# A minibinder interface with a phage terminase small subunit

The target is the P27 family phage terminase small subunit from Burkholderiales.

Target sequence: MKKSDPRPPAHLSAAAKKLWAKLLDDYALDDAAGQLLLQSACEAYDRLQEARRVLDKEGAVVKDRWGQAKPHPAAGIERDARSQMHSALRLMKLAPGDLGGD

Starting binder sequence: SLEEIKAIARRILALLESGDFDDDEVQDLLERLLELVAEVDEEEEEEDEITDEISRLVIKAMIYMVYYQEAKDEGDKEAIKAKIIKVLAEIA

The predicted pose of the binder on its target:
């Protein structure tokens, strides 16, 4: 990431900052629309990983006070965060050929 | 550790090459792999060309997998899967 590049928000995780830097390096995302999409994707990535850590520790199924099984609240958060991240990445128009490797 | 990164990459490769894999599981493993690479890099506290290259490769594979899951044409899906395999082979 070059010194002149927009800095990632400080609250992003180390992994999210790597995602920010590599996307900015590989694509022209330094305009206002690109920056909004980039921040959306990176924040969603962090939210996704936080939800996954909760699910890993507590399980995807929990019991209510009557002993009935129900989905852990973090499962919905995981699904929503993944959807947000994937939508932001898609809106950046990162076609498979544009990632290199052809 | 670097060995753990390579082990996860090899696990993902085995799933993809099997032809009988859960799309969400592969996506999940790729997204976890990026977090692990960042943890390894953070523990070293210095910029490392090896972990930077691995990060780039993992991010590429992760994005390819997003497009794999959204593709409707089976030919497109196979082409994208081949790219993911090629990228992960560079890590493993």
């Amino acid at each position: 990431m070059k010194k002149s590049d927009p800095r990632p928000p400080a609250h992003l995780s180390a992994a999210a900052k790597k995602l920010w830097a590599k996307l900015l390096d590989d694509y022209a995302l330094d305009d206002a629309a690109g920056q909004l999409l980039l921040q959306s994707a990176c924040e969603a990535y962090d939210r996704l990983q936080e939800a996954r850590r909760v699910l890993d520790k507590e399980g995807a199924v929990v019991k209510d006070r009557w002993g009935q099984a129900k989905p852990h609240p973090a499962a919905g958060i995981e699904r929503d965060a993944r959807s947000q991240m994937h939508s932001a990445l898609r809106l950046m128009k990162l076609a498979p050929g544009d990632l290199g490797g052809d | 550790s670097l060995e753990e990164i390579k082990a996860i990459a090899r696990r993902i490769l085995a799933l993809l090459e099997s032809g009988d894999f859960d799309d969400d599981e592969v996506q999940d493993l790729l997204e976890r792999l990026l977090e692990l690479v960042a943890e390894v890099d953070e523990e070293e506290e210095e910029e490392d060309e090896i972990t930077d290259e691995i990060s780039r490769l993992v991010i590429k594979a992760m994005i390819y997998m997003v497009y794999y899951q959204e593709a409707k044409d089976e030919g497109d899906k196979e082409a994208i899967k081949a790219k993911i395999i090629k990228v992960l082979a560079e890590i493993a």

All structures and binding outcomes here are computed predictions, not laboratory measurements.

## Packing by binder helices 2 and 3

When the first step puts phenylalanine in place of Ile63 and isoleucine in place of Tyr67 in the binder, predicted affinity falls sharply. Ile63 originally rests against the target's Leu89 and Leu99, while Tyr67 only grazes the surface. A bulky ring at 63 may fit poorly, but the variant has no reliable pose to confirm this. The starting design remains the template, the best design so far, on which each step builds.

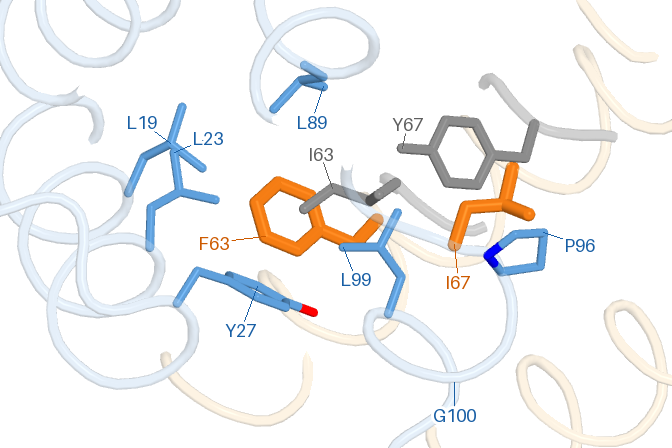
Phenylalanine in place of Ile63 and isoleucine in place of Tyr67, with old side chains gray, new ones orange, and target residues, including Leu89 and Leu99, blue. Here and below, any dashes link polar atoms that lie close in one sampled model; some don't hold up in repeat predictions, and the text doesn't count them.

Glutamine in place of Leu34, with proline in place of Glu42, leaves a much weaker predicted binder. Leu34 lies against the target's Tyr45 in the template, and Glu42 scarcely reaches target Ala14. The variant cannot be placed with confidence; either a polar group at a hydrophobic contact or a helix-disrupting proline could be responsible.

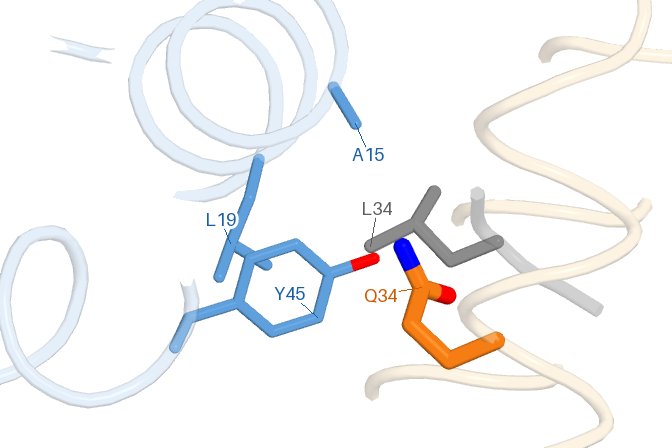
Glutamine in place of Leu34, with target Ala15, Leu19 and Tyr45.

The next step tries aspartate in place of Tyr67 and isoleucine in place of Lys83; modelled binding drops steeply. The substitutions put a charge near the target's Leu89 and remove the helix 4 lysine that pairs with target Asp102. No dependable complex emerges, so their effects cannot be separated.

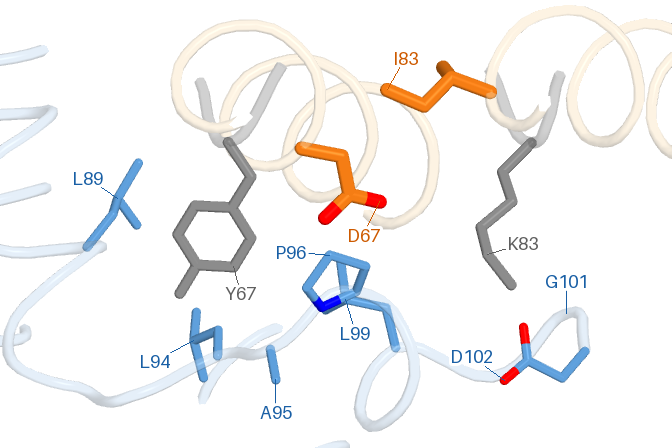
Aspartate in place of Tyr67 and isoleucine in place of Lys83, laid onto the earlier pose, with target Leu89, Leu94 and Asp102.

Glutamine in place of Glu35, with valine in place of Ile63, is likely a setback. Gln35 hydrogen bonds to the target's Tyr45 but, being neutral, loses the glutamate's salt bridge to target Arg53. Val63 meets target Leu94 instead of Leu89 and Leu99. The lost charge pair is a plausible cost, though this step does not isolate it.

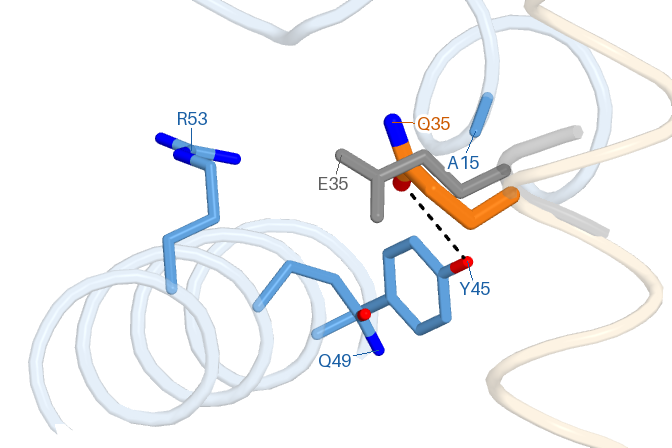
Glutamine in place of Glu35, with target Tyr45, Gln49 and Arg53.

When the binder takes leucine in place of Ile59 and threonine in place of Tyr67, predicted affinity falls. Leu59 keeps the packing against the target's Leu19 and Lys22, and Thr67 makes no lasting contact. The pose shifts: binder Arg56 gains salt bridges to target Asp25 and Asp26, while helix 2 gives up contacts with target Tyr45, Arg52 and Met85, which may matter more.

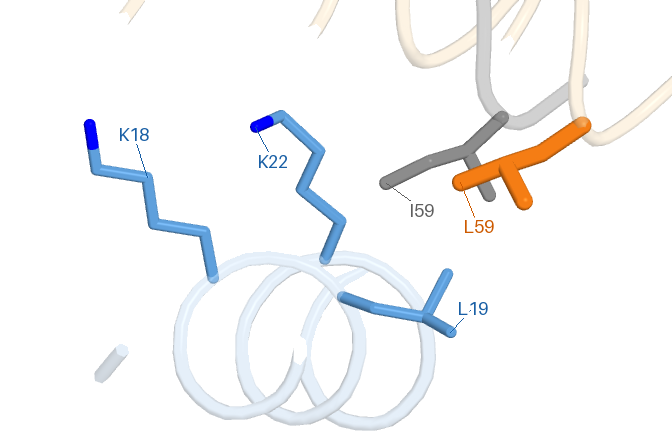
Leucine in place of Ile59, with target Lys18, Leu19 and Lys22.

Methionine in place of Glu42, with phenylalanine in place of Tyr67, leaves the binder weaker in the prediction. Both positions go from marginal contact to packing, Met42 against the target's Ala14 and Phe67 against its Leu94. However, binder Glu31 stops packing against target Met85, and binder Glu35 loses a backbone hydrogen bond with target Tyr45. The added hydrophobic contact apparently does not compensate.

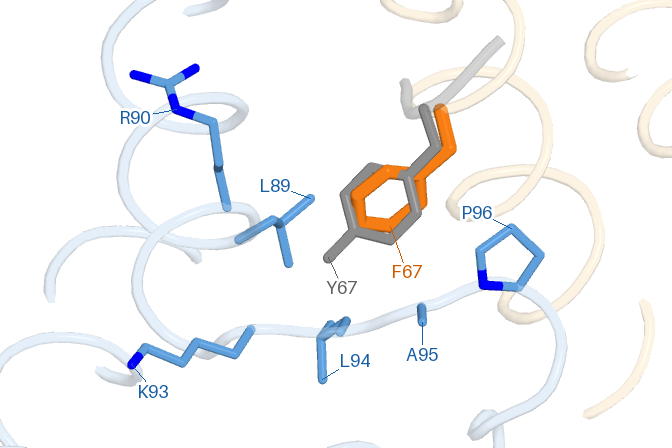
Phenylalanine in place of Tyr67, with target Leu89, Lys93 and Leu94.

## Around the target's Arg52, Lys22 and Leu94

Aspartate in place of Arg32 is tried with lysine in place of Asp76; modelled binding rises, and both enter the template. Arg32 forms a salt bridge with the target's Asp56 but also holds a positive charge beside its Arg52. Asp32 turns that repulsion into a salt bridge. This is the likelier source of the gain, since binder position 76 makes no steady contact before or after, although neither substitution is tested alone.

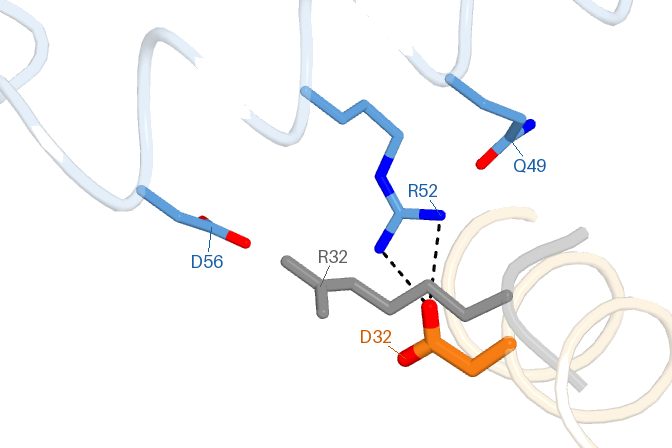
Aspartate in place of Arg32, with target Gln49, Arg52 and Asp56.

Valine in place of Ile59, with arginine in place of Lys60, is likely an improvement. Though smaller, Val59 retains contact with the target's Leu19 and Lys22 and adds Leu23, perhaps because helix 3 can settle closer. Arg60 just reaches target Asp26, whereas the lysine has no consistent partner. Both are carried forward, with their shares of the gain unresolved.

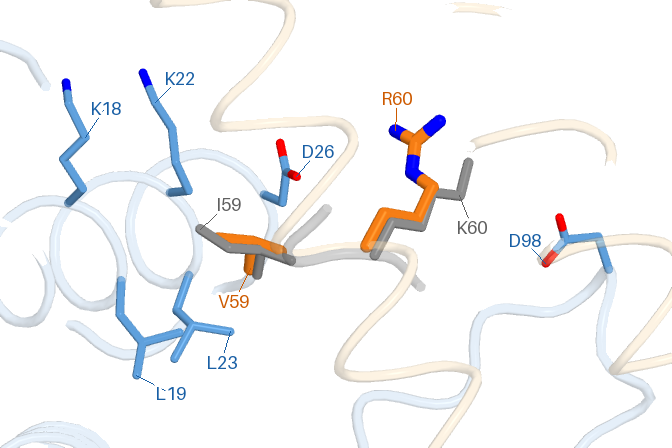
Valine in place of Ile59 and arginine in place of Lys60, with target Leu19, Lys22, Leu23 and Asp26.

When threonine goes in place of Val37 and asparagine in place of Tyr67, predicted affinity rises, and the pair joins the template. Thr37 lies against the target's Lys18, as the valine does. By this stage Tyr67 contacts target Leu94 and Leu99 and hydrogen bonds to the Leu94 backbone, whereas Asn67 only brushes target Lys93. The contacts do not explain the gain.

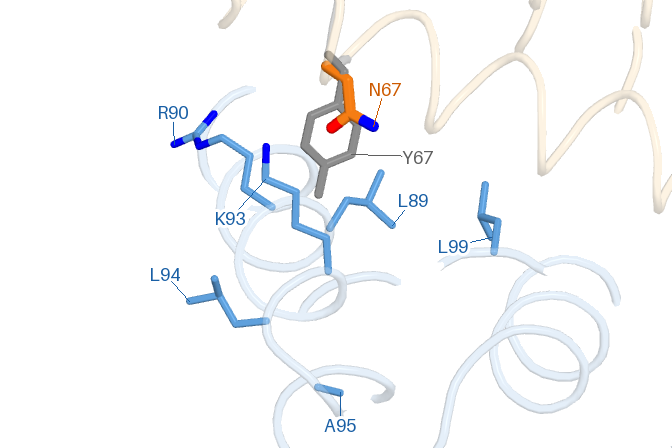
Asparagine in place of Tyr67, with target Lys93, Leu94 and Leu99.

## The target's Arg82 and the patch at Leu23

Histidine in place of Gln27, with lysine in place of Glu31, leaves a far weaker predicted binder. In the template Gln27 is peripheral, but Glu31 forms salt bridges with the target's Arg52 and Arg82. A lysine there would probably be repelled by both, though the variant yields no trustworthy pose to inspect.

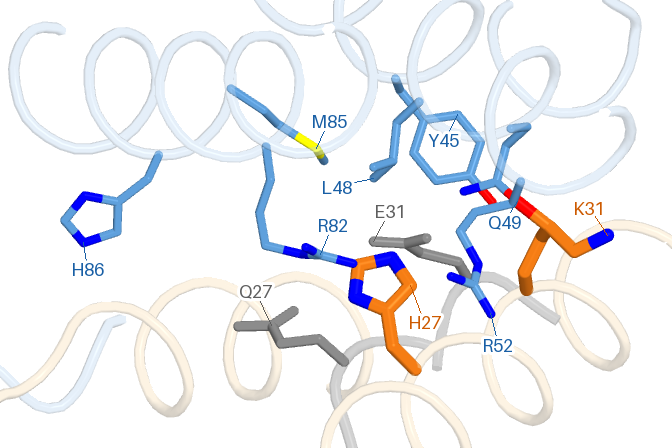
Lysine in place of Glu31 and histidine in place of Gln27, with target Arg52, Arg82 and His86.

Valine in place of Ile63 is now tried alone; modelled binding holds steady, and the template keeps isoleucine. Ile63 packs against the target's Leu23 and Tyr27, which the shorter valine only skims. This tolerance points to Gln35 as the cause of the earlier setback involving Val63, although the template has since changed.

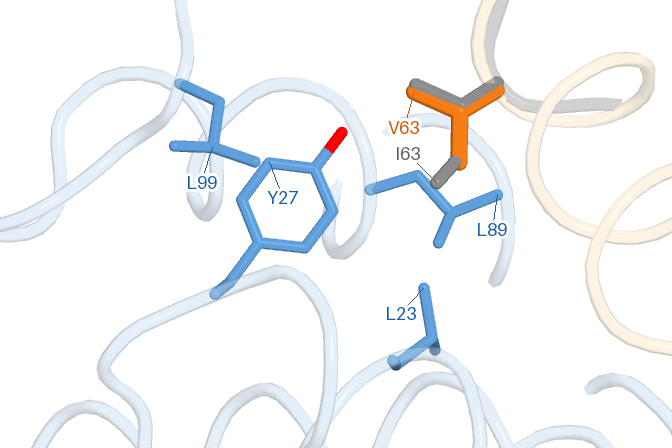
Valine in place of Ile63, with target Leu23, Tyr27 and Leu89.

Arginine in place of Asp28, with alanine in place of Ser55, is likely a wash and is not retained. Asp28 pairs with the target's Arg52 and Arg82 but lies near its Glu78. Arg28 instead pairs with Glu78 and lies near Arg82, while preserving the packing and backbone hydrogen bond with Arg52. This mixed site may accept either charge, or new packing by Ala55 against target Lys22 may offset a loss.

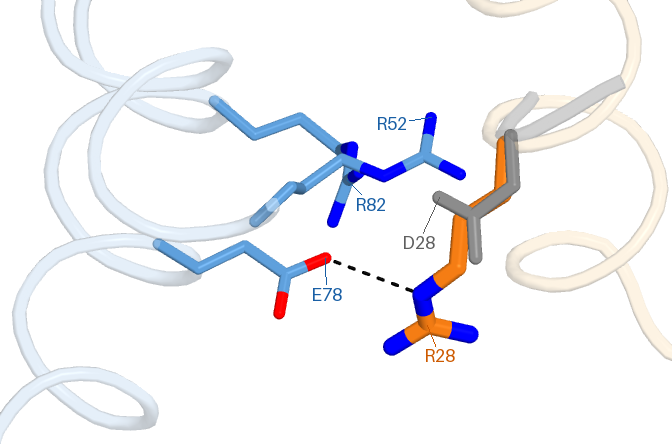
Arginine in place of Asp28, with target Arg52, Glu78 and Arg82.

## Helix 2 along the target's Tyr45, Gln49 and Lys18

When the binder receives asparagine in place of Glu31, predicted affinity rises, and this single substitution is carried forward. Asn31 gives up the salt bridges to the target's Arg52 and Arg82, but lies against Tyr45 and Gln49 and makes a backbone hydrogen bond with Tyr45. Binder Asp24 now pairs with target Arg82, and binder Asp32 hydrogen bonds to target Gln49. A shorter, neutral side chain may let these neighbouring acids engage more fully.

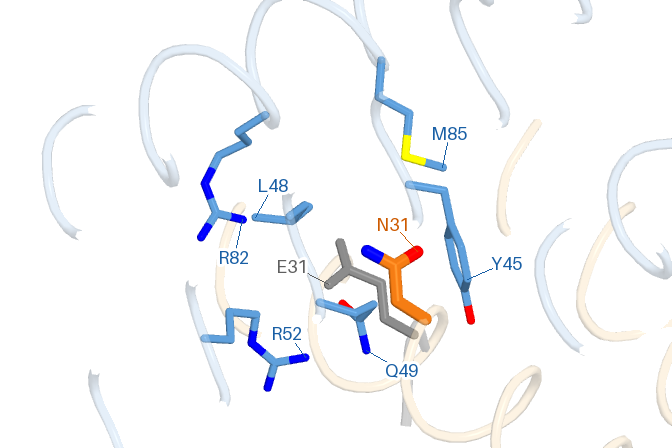
Asparagine in place of Glu31, with target Tyr45, Gln49, Arg52 and Arg82.

Glutamate in place of Asp41 leaves an about equally good predicted binder. Either acid forms a salt bridge with the target's Lys18, whose flexible side chain probably accommodates the difference in length. The template keeps Asp41.

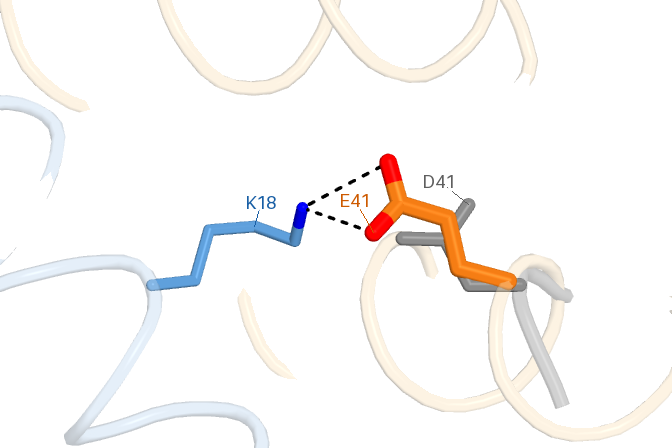
Glutamate in place of Asp41, with target Lys18.

Methionine is tried in place of Asn31; computed binding stays about level. Met31 retains the asparagine's contacts and extends to the target's Leu48 and Met85. Losses elsewhere, including the backbone hydrogen bond between binder Asp28 and target Arg52, may cancel the added packing. Asn31 stays in the template.

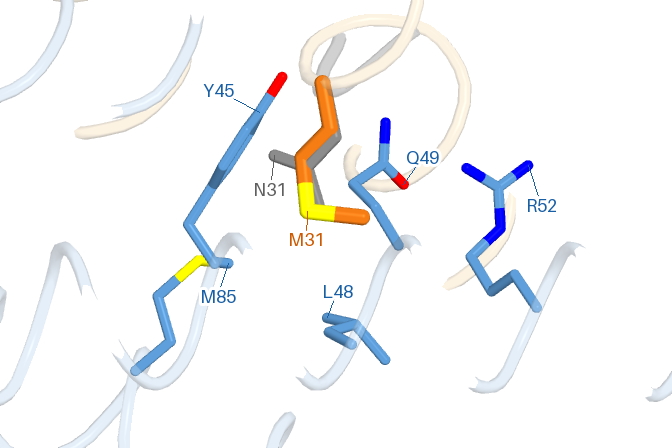
Methionine in place of Asn31, with target Tyr45, Leu48, Gln49 and Met85.

Threonine in place of Asp32, with valine in place of Leu34, is likely a large setback. Thr32 loses both the salt bridge to the target's Arg52 and the hydrogen bond to its Gln49. Leu34 spans target Lys18, Leu19 and Tyr45, but Val34 reaches only Tyr45. Either loss could matter, and both new residues are beta-branched, which tends to destabilize helices.

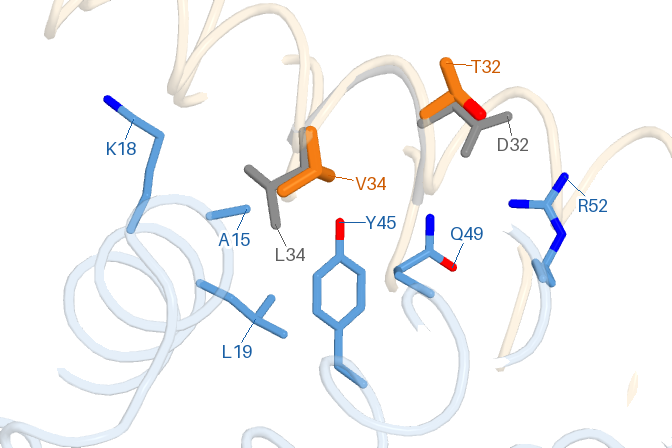
Valine in place of Leu34 and threonine in place of Asp32, with target Leu19, Tyr45, Gln49 and Arg52.

When serine goes in place of Asp28 and lysine in place of Glu35, expected affinity falls. Ser28 offers only a hydrogen bond to the target's Arg82, where the aspartate pairs with both Arg52 and Arg82. Lys35 makes a backbone hydrogen bond with target Tyr45 but forfeits the links to target Gln49 and Arg53. Both substitutions plausibly weaken the charge match with this basic surface.

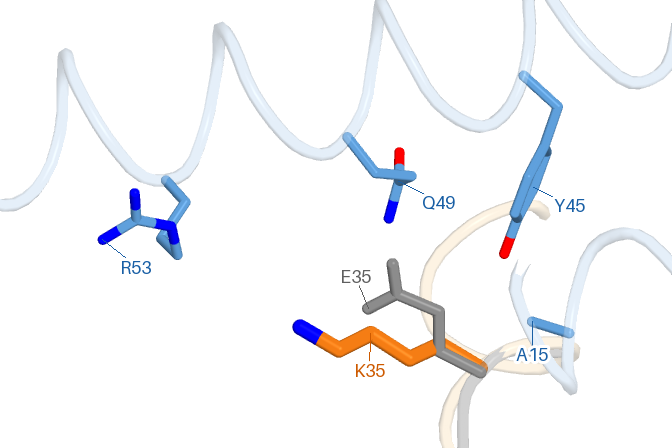
Lysine in place of Glu35, with target Tyr45, Gln49 and Arg53.

Phenylalanine in place of Asn31, with glutamine in place of Glu35, leaves a much weaker binder as modelled. The pose shifts, taking position 31 from the target's Tyr45 and Gln49 to its Leu48, Arg82, Met85 and His86. Gln35 hydrogen bonds to target Glu78 and Arg82, and the salt bridge to Arg53 disappears, as does that between binder Asp24 and target Arg82. The large ring, the missing charge or both may displace the helix.

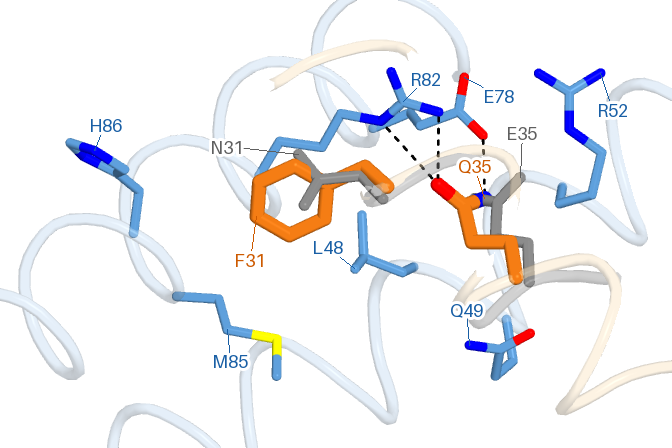
Glutamine in place of Glu35 and phenylalanine in place of Asn31, with the old binder laid onto the new pose beside target Leu48, Glu78, Arg82 and Met85.

Glycine in place of Leu34 is tried with asparagine in place of Asp52; predicted binding drops sharply. Glycine removes the side chain that meets the target's Lys18, Leu19 and Tyr45 and may loosen helix 2, while asparagine removes the charge that pairs with target Lys22. The variant's placement is too uncertain to show which matters more.

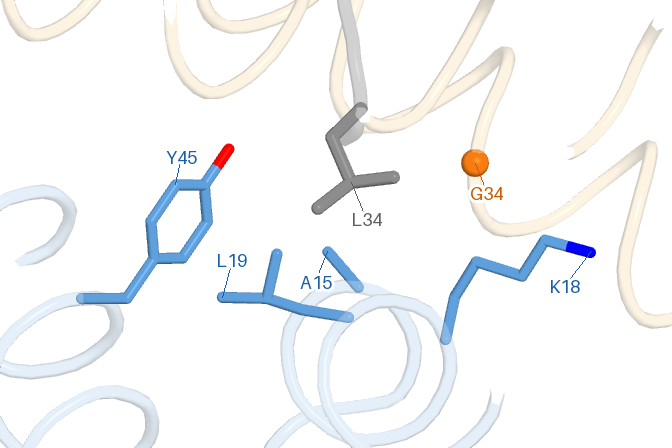
Glycine in place of Leu34, with target Lys18, Leu19 and Tyr45.

## The interface as a whole

The best design is the template that emerges from the Asn31 step, and it is predicted to bind far better than the start. Its new residues are Asn31, Asp32, Thr37, Val59, Arg60, Asn67 and Lys76.

Final binder sequence: SLEEIKAIARRILALLESGDFDDDEVQDLLNDLLELTAEVDEEEEEEDEITDEISRLVVRAMIYMVNYQEAKDEGKKEAIKAKIIKVLAEIA

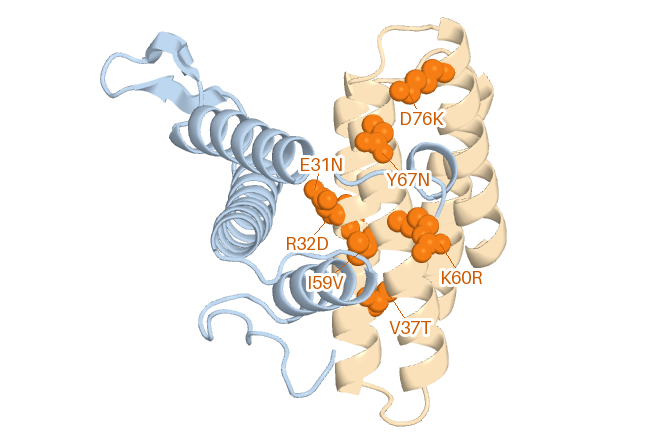
The whole final complex, with the target pale blue, the binder pale orange, and side chains that differ from the start as orange spheres.

The predictions favor an acidic helix 2 facing the target's arginines. Binder Asp24, Asp28, Asp32 and Glu35 together engage target Arg52, Arg53 and Arg82, while binder Asp41 and Asp52 pair with target Lys18 and Lys22. Acid is not preferred everywhere: binder position 31 does better with asparagine than with glutamate, and methionine serves about as well as asparagine. Position 28 appears to tolerate arginine, and position 41 accepts either acid.

For packing, the predictions favor aliphatic side chains of moderate size: binder Leu34 against target Leu19 and Tyr45, Val59 against target Leu19 and Leu23, and isoleucine or valine at 63 near target Leu23 and Leu89. In the final complex, binder Asn67 hydrogen bonds to the backbone of target Leu94, Glu70 meets target His86 and Arg90, and Lys83 pairs with target Asp98.

The binder changes to avoid are inferred from paired substitutions, so each is less certain individually. Predicted binding falls in every variant that replaces Leu34 or removes the charge of Glu35. It also falls in those with lysine or phenylalanine at 31, threonine at 32, proline at 42 or phenylalanine at 63. Overall, the predictions favor matched charges around a compact hydrophobic patch over simply adding bulk.